# Designing a minibinder against a pyruvate dehydrogenase component

The target is the dihydrolipoyllysine-residue acetyltransferase component of a bacterial pyruvate dehydrogenase complex.

Target sequence, possibly a single domain: MGLEKINMPQLGESVTEGTISTWLVQPGDKVNKYDPIAEVMTDKVNAEVPSSFSGTIKELVASEGDTISVGELMCYVEVEGAGSSEEKTEEPAAEKQASQDDVQQQVEKSRYRRKIRRRKGIHLPS

Starting minibinder: SEEEKEIAEIIKELKELKEFIQFYYNLIKKVKNEKARKRLEKKLNKLIEEFFEKLKRLKELMKEAQ

In silico complex, binder last:
């Protein structure tokens, strides 16, 4: 698993910045490369920013209403095999460090569900 | 004047629209996800329509200036 940056792309030669009008994704969303992740507005043109990677949105750094320059960080995406294990194997070698803090999706899911049950003790029918 | 202000604004918008159209045109060639491609194609078509509509308006204003 690797953490990659998605920066504001060069949408056009004369475009040096844009204002985020709407995020189209949220942390935890899975995206494919080129999927739209945000709408940005320049002078009067509204454009969609495509994802530079396939993966899972990790964190939105810029907020709606922020004006960001070309090359400025917008969000983080967690990408499988970011320069290491190709994901069909998911080799523990790269995961030995991830294993120690190894809290990828499975740990997060378990922690979330247990936190909700213990806090409320609610019996949901579904 | 009001017309001169509008002409300057339209020229700026046309430049940005052209750049975005080129960006989306090249991006769509790379997109493999059919749903994402259709979304982008719809956006591209809207940008193209907006471009020609503003171009038409610019030509009308320039005709008055002649």
């Amino acid at each position: 698993m690797g953490l990659e940056k998605i920066n504001m792309p060069q949408l056009g030669e004369s475009v040096t910045e844009g204002t985020i009008s709407t995020w189209l994704v949220q942390p935890g969303d899975k995206v494919n490369k080129y999927d739209p992740i945000a709408e940005v507005m320049t002078d009067k043109v509204n454009a969609e920013v495509p994802s530079s990677f396939s993966g899972t949105i990790k964190e939105l750094v810029a907020s709606e209403g922020d004006t960001i320059s070309v090359g400025e960080l917008m969000c983080y995406v967690e990408v499988e095999g970011a320069g290491s294990s190709e994901e069909k194997t998911e080799e523990p070698a790269a995961e030995k460090q991830a294993s120690q803090d190894d809290v990828q999706q499975q740990v997060e899911k378990s922690r979330y569900r247990r936190k909700i049950r213990r806090r409320k003790g609610i019996h949901l029918p579904s | 004047s009001e017309e001169e202000k509008e002409i300057a604004e339209i020229i700026k918008e046309l430049k940005e629209l052209k750049e975005f159209i080129q960006f989306y045109y090249n991006l769509i060639k790379k997109v493999k996800n059919e749903k994402a491609r259709k979304r982008l194609e719809k956006k591209l078509n809207k940008l193209i329509e907006e471009f020609f509509e503003k171009l038409k308006r610019l030509k009308e204003l320039m005709k008055e200036a002649q």

Every structure and outcome here is a computer prediction, unconfirmed by experiment.

## Step 1: K18R and L40Y

Binder K18 sits in helix 1 and L40 in helix 2, but their contacts are unknown because the starting design cannot be placed reliably on the target. The variant is predicted to bind far better and becomes the baseline.

Y40 hydrogen-bonds to the backbone of target Y34 and rests against target P36, while R18 finds no lasting partner. Tyrosine offers both a flat ring and a hydroxyl, making it the likelier contributor, though neither substitution is tested alone.

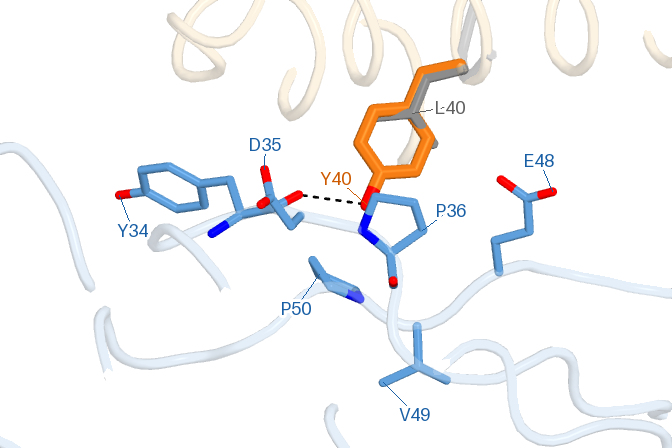
L40Y near target Y34, P36 and E48, with the old side chain gray, the new one orange and target residues blue. These views use one predicted model apiece and draw its polar contacts as dashes; the description keeps to bonds found in a majority of the models.

## Step 2: Y40A and L44M

In helix 2, alanine replaces the tyrosine touching target Y34 and P36, and methionine replaces a leucine with no steady contact. The pair is predicted to underperform the baseline and is dropped.

Neither new residue engages the target. The binder shifts, and its R39 loses a salt bridge to target E39. Losing the tyrosine probably explains this, although L44M may contribute.

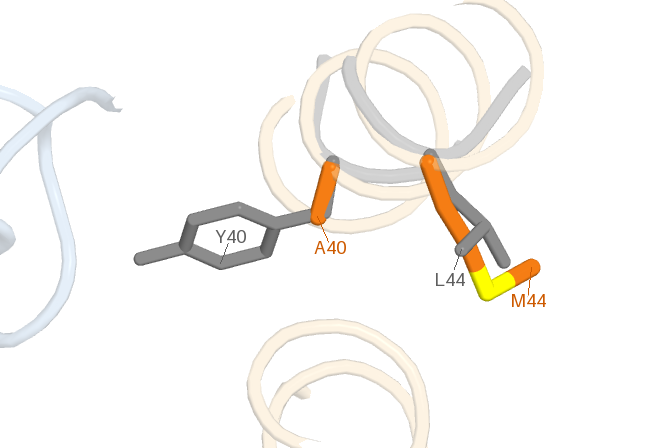
Y40A and L44M, with no target residue close enough to show.

## Step 3: R18S

Binder R18, which has no stable partner on the target, shrinks to serine. Predicted affinity shows little departure from the baseline, so arginine stays.

The pose moves and S18 just grazes target V103, suggesting that a long, positive side chain is unnecessary here.

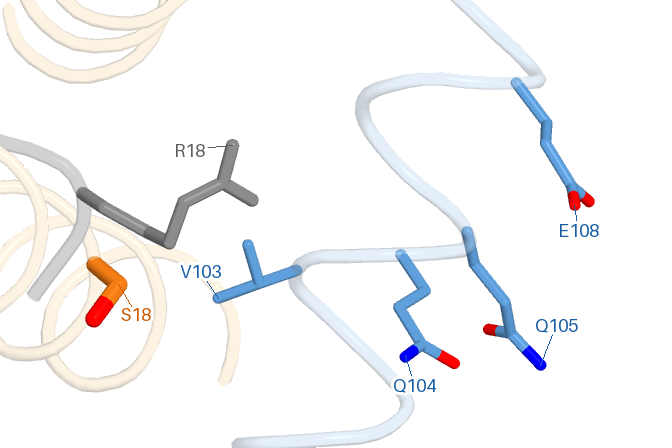
R18S near target V103, Q104, Q105 and E108.

## Step 4: E13I

Binder E13, in helix 1, lies against target K44 and forms a salt bridge with it. Isoleucine leaves modelled affinity about as it is and is not adopted.

I13 keeps the packing without the charge. Contact with lysine's hydrocarbon stem may make up for the missing salt bridge.

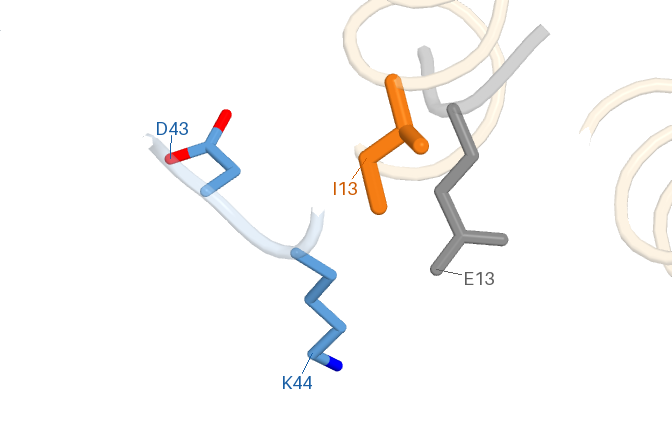
E13I beside target D43 and K44.

## Step 5: Q22N and L47M

Binder Q22, in helix 1, makes no consistent contact, while L47, in helix 2, brushes target V45. The variant is expected to bind about as well as the baseline, which stands.

Despite a shift in pose, N22 remains unengaged and M47 only skims target V45 and N46. Both changes seem too conservative and peripheral to matter.

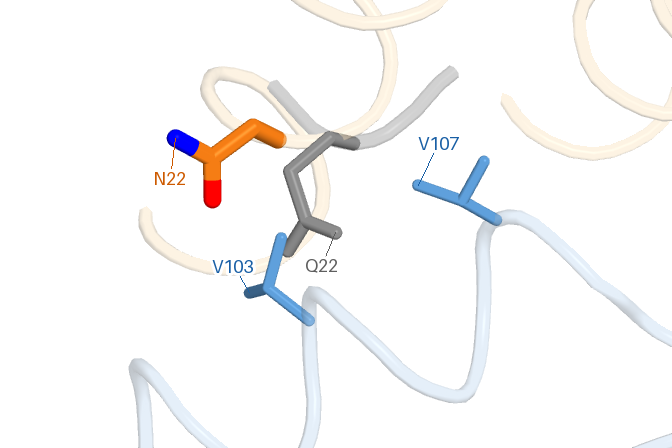
Q22N with target V103 and V107.

## Step 6: L27P and R39Q

Binder L27, in helix 1, nestles against target Y34 and P50. R39, in helix 2, forms salt bridges with target E39 and E48. In the prediction, this pair falls behind the baseline and is set aside.

P27 keeps leucine's partners, while Q39 trades the salt bridges for a hydrogen bond to target E48, and the binder moves. Lost charge pairing, helix strain from proline, or both could be responsible.

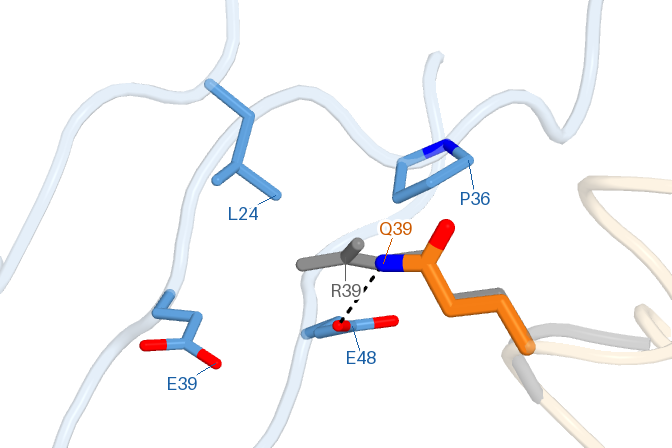
R39Q among target L24, P36, E39 and E48.

## Step 7: Y25P

Proline replaces binder Y25, a helix 1 residue without a steady target contact. Computed affinity improves, making this the new baseline.

P25 has no partner either, but binder Y24 now hydrogen-bonds to target E48, and binder Y40 packs against that same glutamate. Proline tends to bend helices, so it may help indirectly by repositioning other side chains.

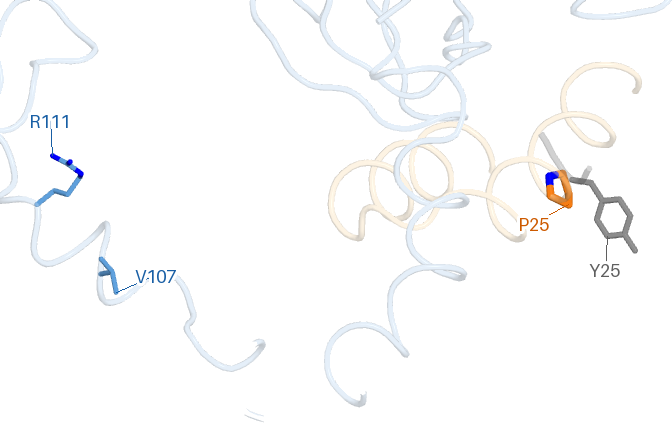
Y25P with target V107 and R111.

## Step 8: N33H and K54R

Binder N33, in the loop between the helices, lightly touches target D35. K54, in helix 2, has no regular partner. Together the substitutions greatly weaken predicted affinity and are discarded.

H33 hydrogen-bonds to target N32, and R54 stays free. Binder K12 gains a salt bridge to target D43, but binder Y24 loses its hydrogen bond to target E48, and binder E19 its packing against target S14. These losses may contribute, though they hardly explain so large a drop.

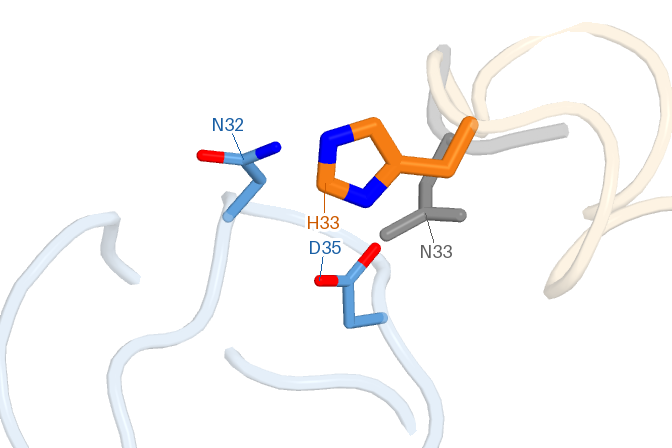
N33H beside target N32 and D35.

## Step 9: L27W

Binder L27, resting on target Y34 and P50, becomes tryptophan. The variant is predicted to be far less able to bind, so leucine stays.

The binder can no longer be placed with confidence. Tryptophan's double ring is probably too bulky for this spot.

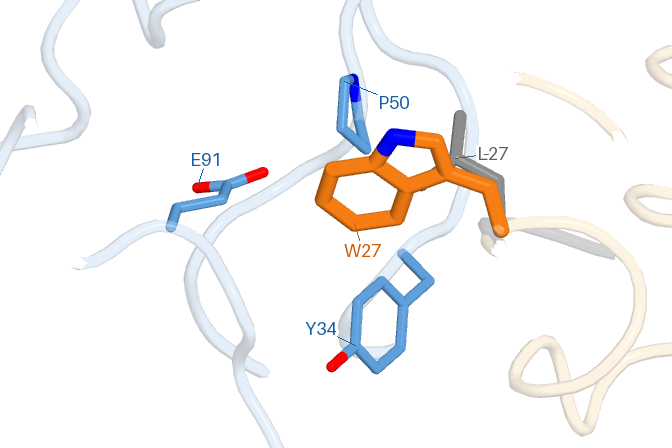
L27W with target Y34, P50 and E91.

## Step 10: L17H and N26M

In binder helix 1, L17 leans on target V45, while N26 has no persistent contact. The pair is predicted to outperform the baseline, and both substitutions carry forward.

H17 still meets target V45, and M26 remains unengaged. Binder E16 exchanges packing on V45 for a hydrogen bond to its backbone, while binder L27 and R39 release target Y34 and P36, respectively. A subtle reseating may underlie the gain, but neither substitution can be credited alone.

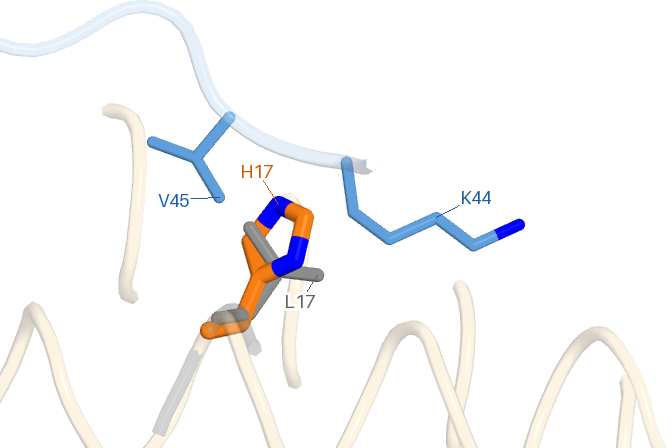
L17H beside target K44 and V45.

## Step 11: K43S

Binder K43 reaches from helix 2 to hydrogen-bond with the backbone of target N46. With serine, computed affinity declines from the baseline, so lysine is retained.

S43 bonds to target E48 instead, and binder E16 loses its bond to the target V45 backbone. Serine is presumably too short to preserve lysine's hold on the strand backbone.

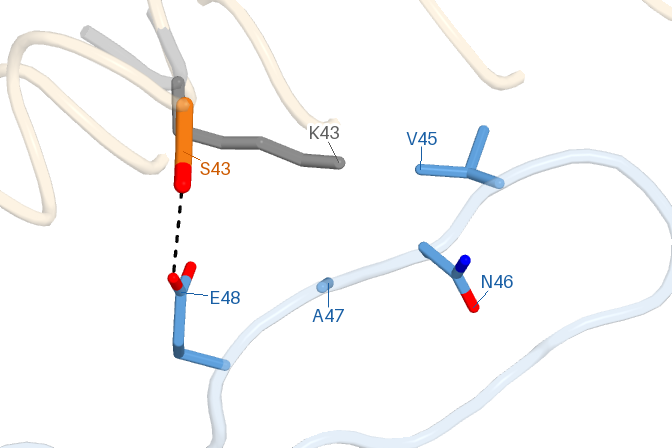
K43S alongside target V45, N46, A47 and E48.

## Step 12: F52Y and K56D

Neither F52 nor K56, both in binder helix 2, has a lasting target contact. Replacing them leaves expected affinity essentially unchanged, and the baseline stands.

The new residues are equally uninvolved. Even a charge reversal appears tolerable this far from the target.

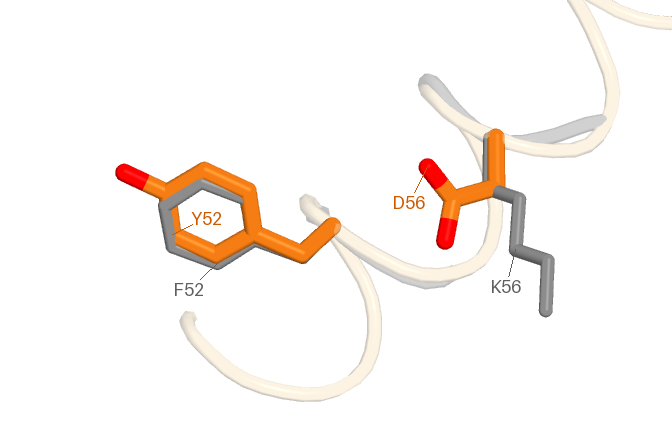
F52Y and K56D, with no target residue near enough to draw.

## Step 13: E16T and K63R

Binder E16, in helix 1, packs against target V15 and K44 and hydrogen-bonds to target T42 and the K44 and V45 backbone, despite the target's negative D43 nearby. Binder K63, in helix 2, has no steady partner. The variant is predicted to bind less well and is not kept.

T16 still touches target K44 but bonds to target S14 instead, while R63 stays free. The pose shifts, and binder F20 loses target T42. Threonine likely lacks the reach to sustain glutamate's network.

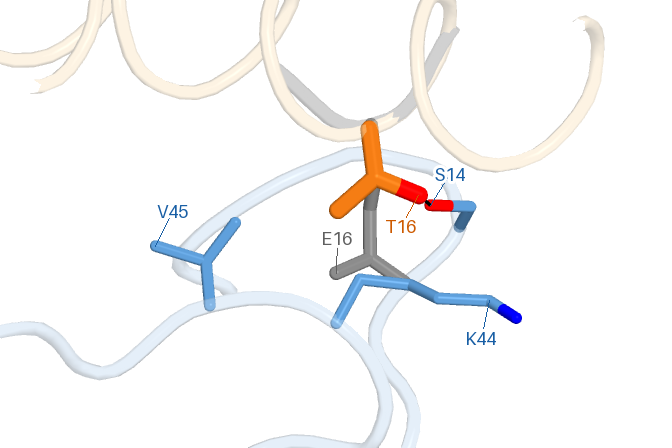
E16T near target S14, K44 and V45.

## Step 14: F20Y and K29R

In binder helix 1, F20 sits among target L11, V15, T42, V45 and A47, whereas K29 makes no stable contact. As modelled, the pair underperforms the baseline and is dropped.

Y20 keeps these partners except T42, and R29 finds none. Binder E16 and E19 also lose contacts. The added hydroxyl plausibly suits this mostly nonpolar patch poorly, though K29R cannot be excluded.

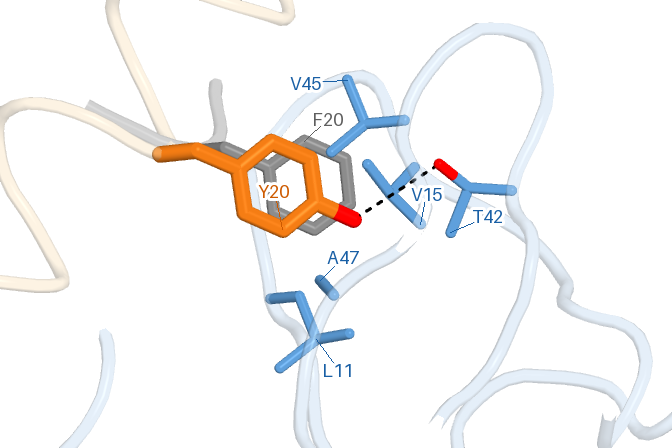
F20Y among target L11, V15, T42, V45 and A47.

## Step 15: E16D and K43A

This step shortens binder E16, bonded to target T42, K44 and V45, and binder K43, bonded to the target N46 backbone. Predicted affinity falls far below the baseline, and neither substitution is kept.

D16 only grazes target G12, E13, S14 and K44, and A43 scarcely reaches target E48. The binder shifts, breaking its E9 salt bridge to target K44 and its E19 hydrogen bonds to target S14. Negative charge alone may be insufficient at position 16, but losing K43 probably also costs something.

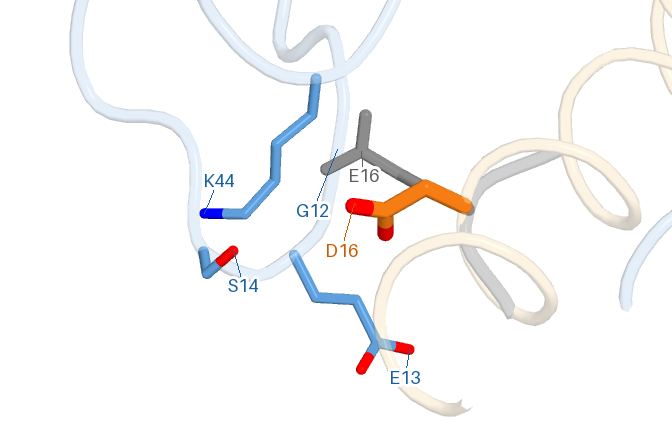
E16D near target G12, E13, S14 and K44.

## Step 16: E16A and L27M

Alanine replaces binder E16, with its hydrogen bonds to the target's T42 to V45 loop, and methionine replaces binder L27, which touches target P50. The pair sharply weakens modelled affinity and is discarded.

A16 retains only packing against target K44, while M27 touches target Y34 and P50. Binder K43 gains a salt bridge to target E39, but binder E9, E13 and E19 all lose contacts. The missing glutamate is the likelier cause, since every variant lacking it fares worse, although none changes it alone.

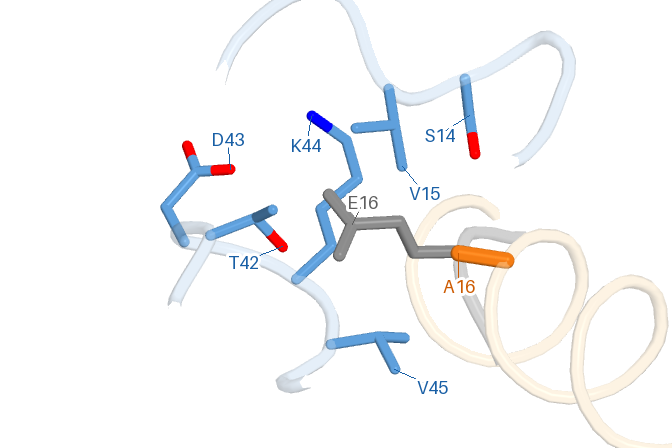
E16A among target S14, V15, T42, D43, K44 and V45.

## What this target wants from a binder

The best predicted design comes from step 10. It carries L17H, K18R, Y25P, N26M and L40Y, has a confidently modelled interface, and is expected to bind far better than the start.

Final sequence: SEEEKEIAEIIKELKEHREFIQFYPMLIKKVKNEKARKRYEKKLNKLIEEFFEKLKRLKELMKEAQ

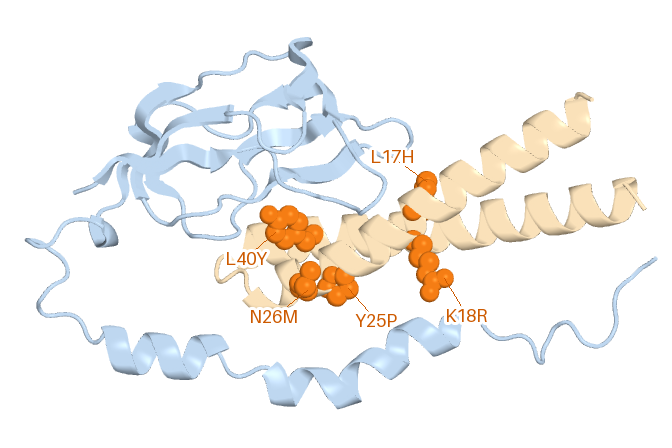
The final complex, with the target pale blue, the binder pale orange and side chains that differ from the start as orange spheres.

On binder helix 1, the predictions favor glutamate at 16 to hydrogen-bond with the target's T42 to V45 loop, phenylalanine at 20 for the nonpolar patch, and a moderately sized leucine at 27 against target P50. Binder E19 and Y24 add hydrogen bonds to target S14 and E48, respectively. Proline at 25 and the H17 and M26 pair are also favored, perhaps for how they seat the helix.

On helix 2, they favor tyrosine at 40 against target Y34 and P36, arginine at 39 facing the acidic target E39 and E48, and lysine at 43 reaching the target N46 backbone.

They disfavor tryptophan at 27 and serine at 43. Paired substitutions also argue, less directly, against shortening 16 or 40, adding a hydroxyl at 20, neutralizing 39, or combining N33H with K54R. The changes tried at binder positions 13, 22, 47, 52 and 56, like serine at 18, make little predicted difference.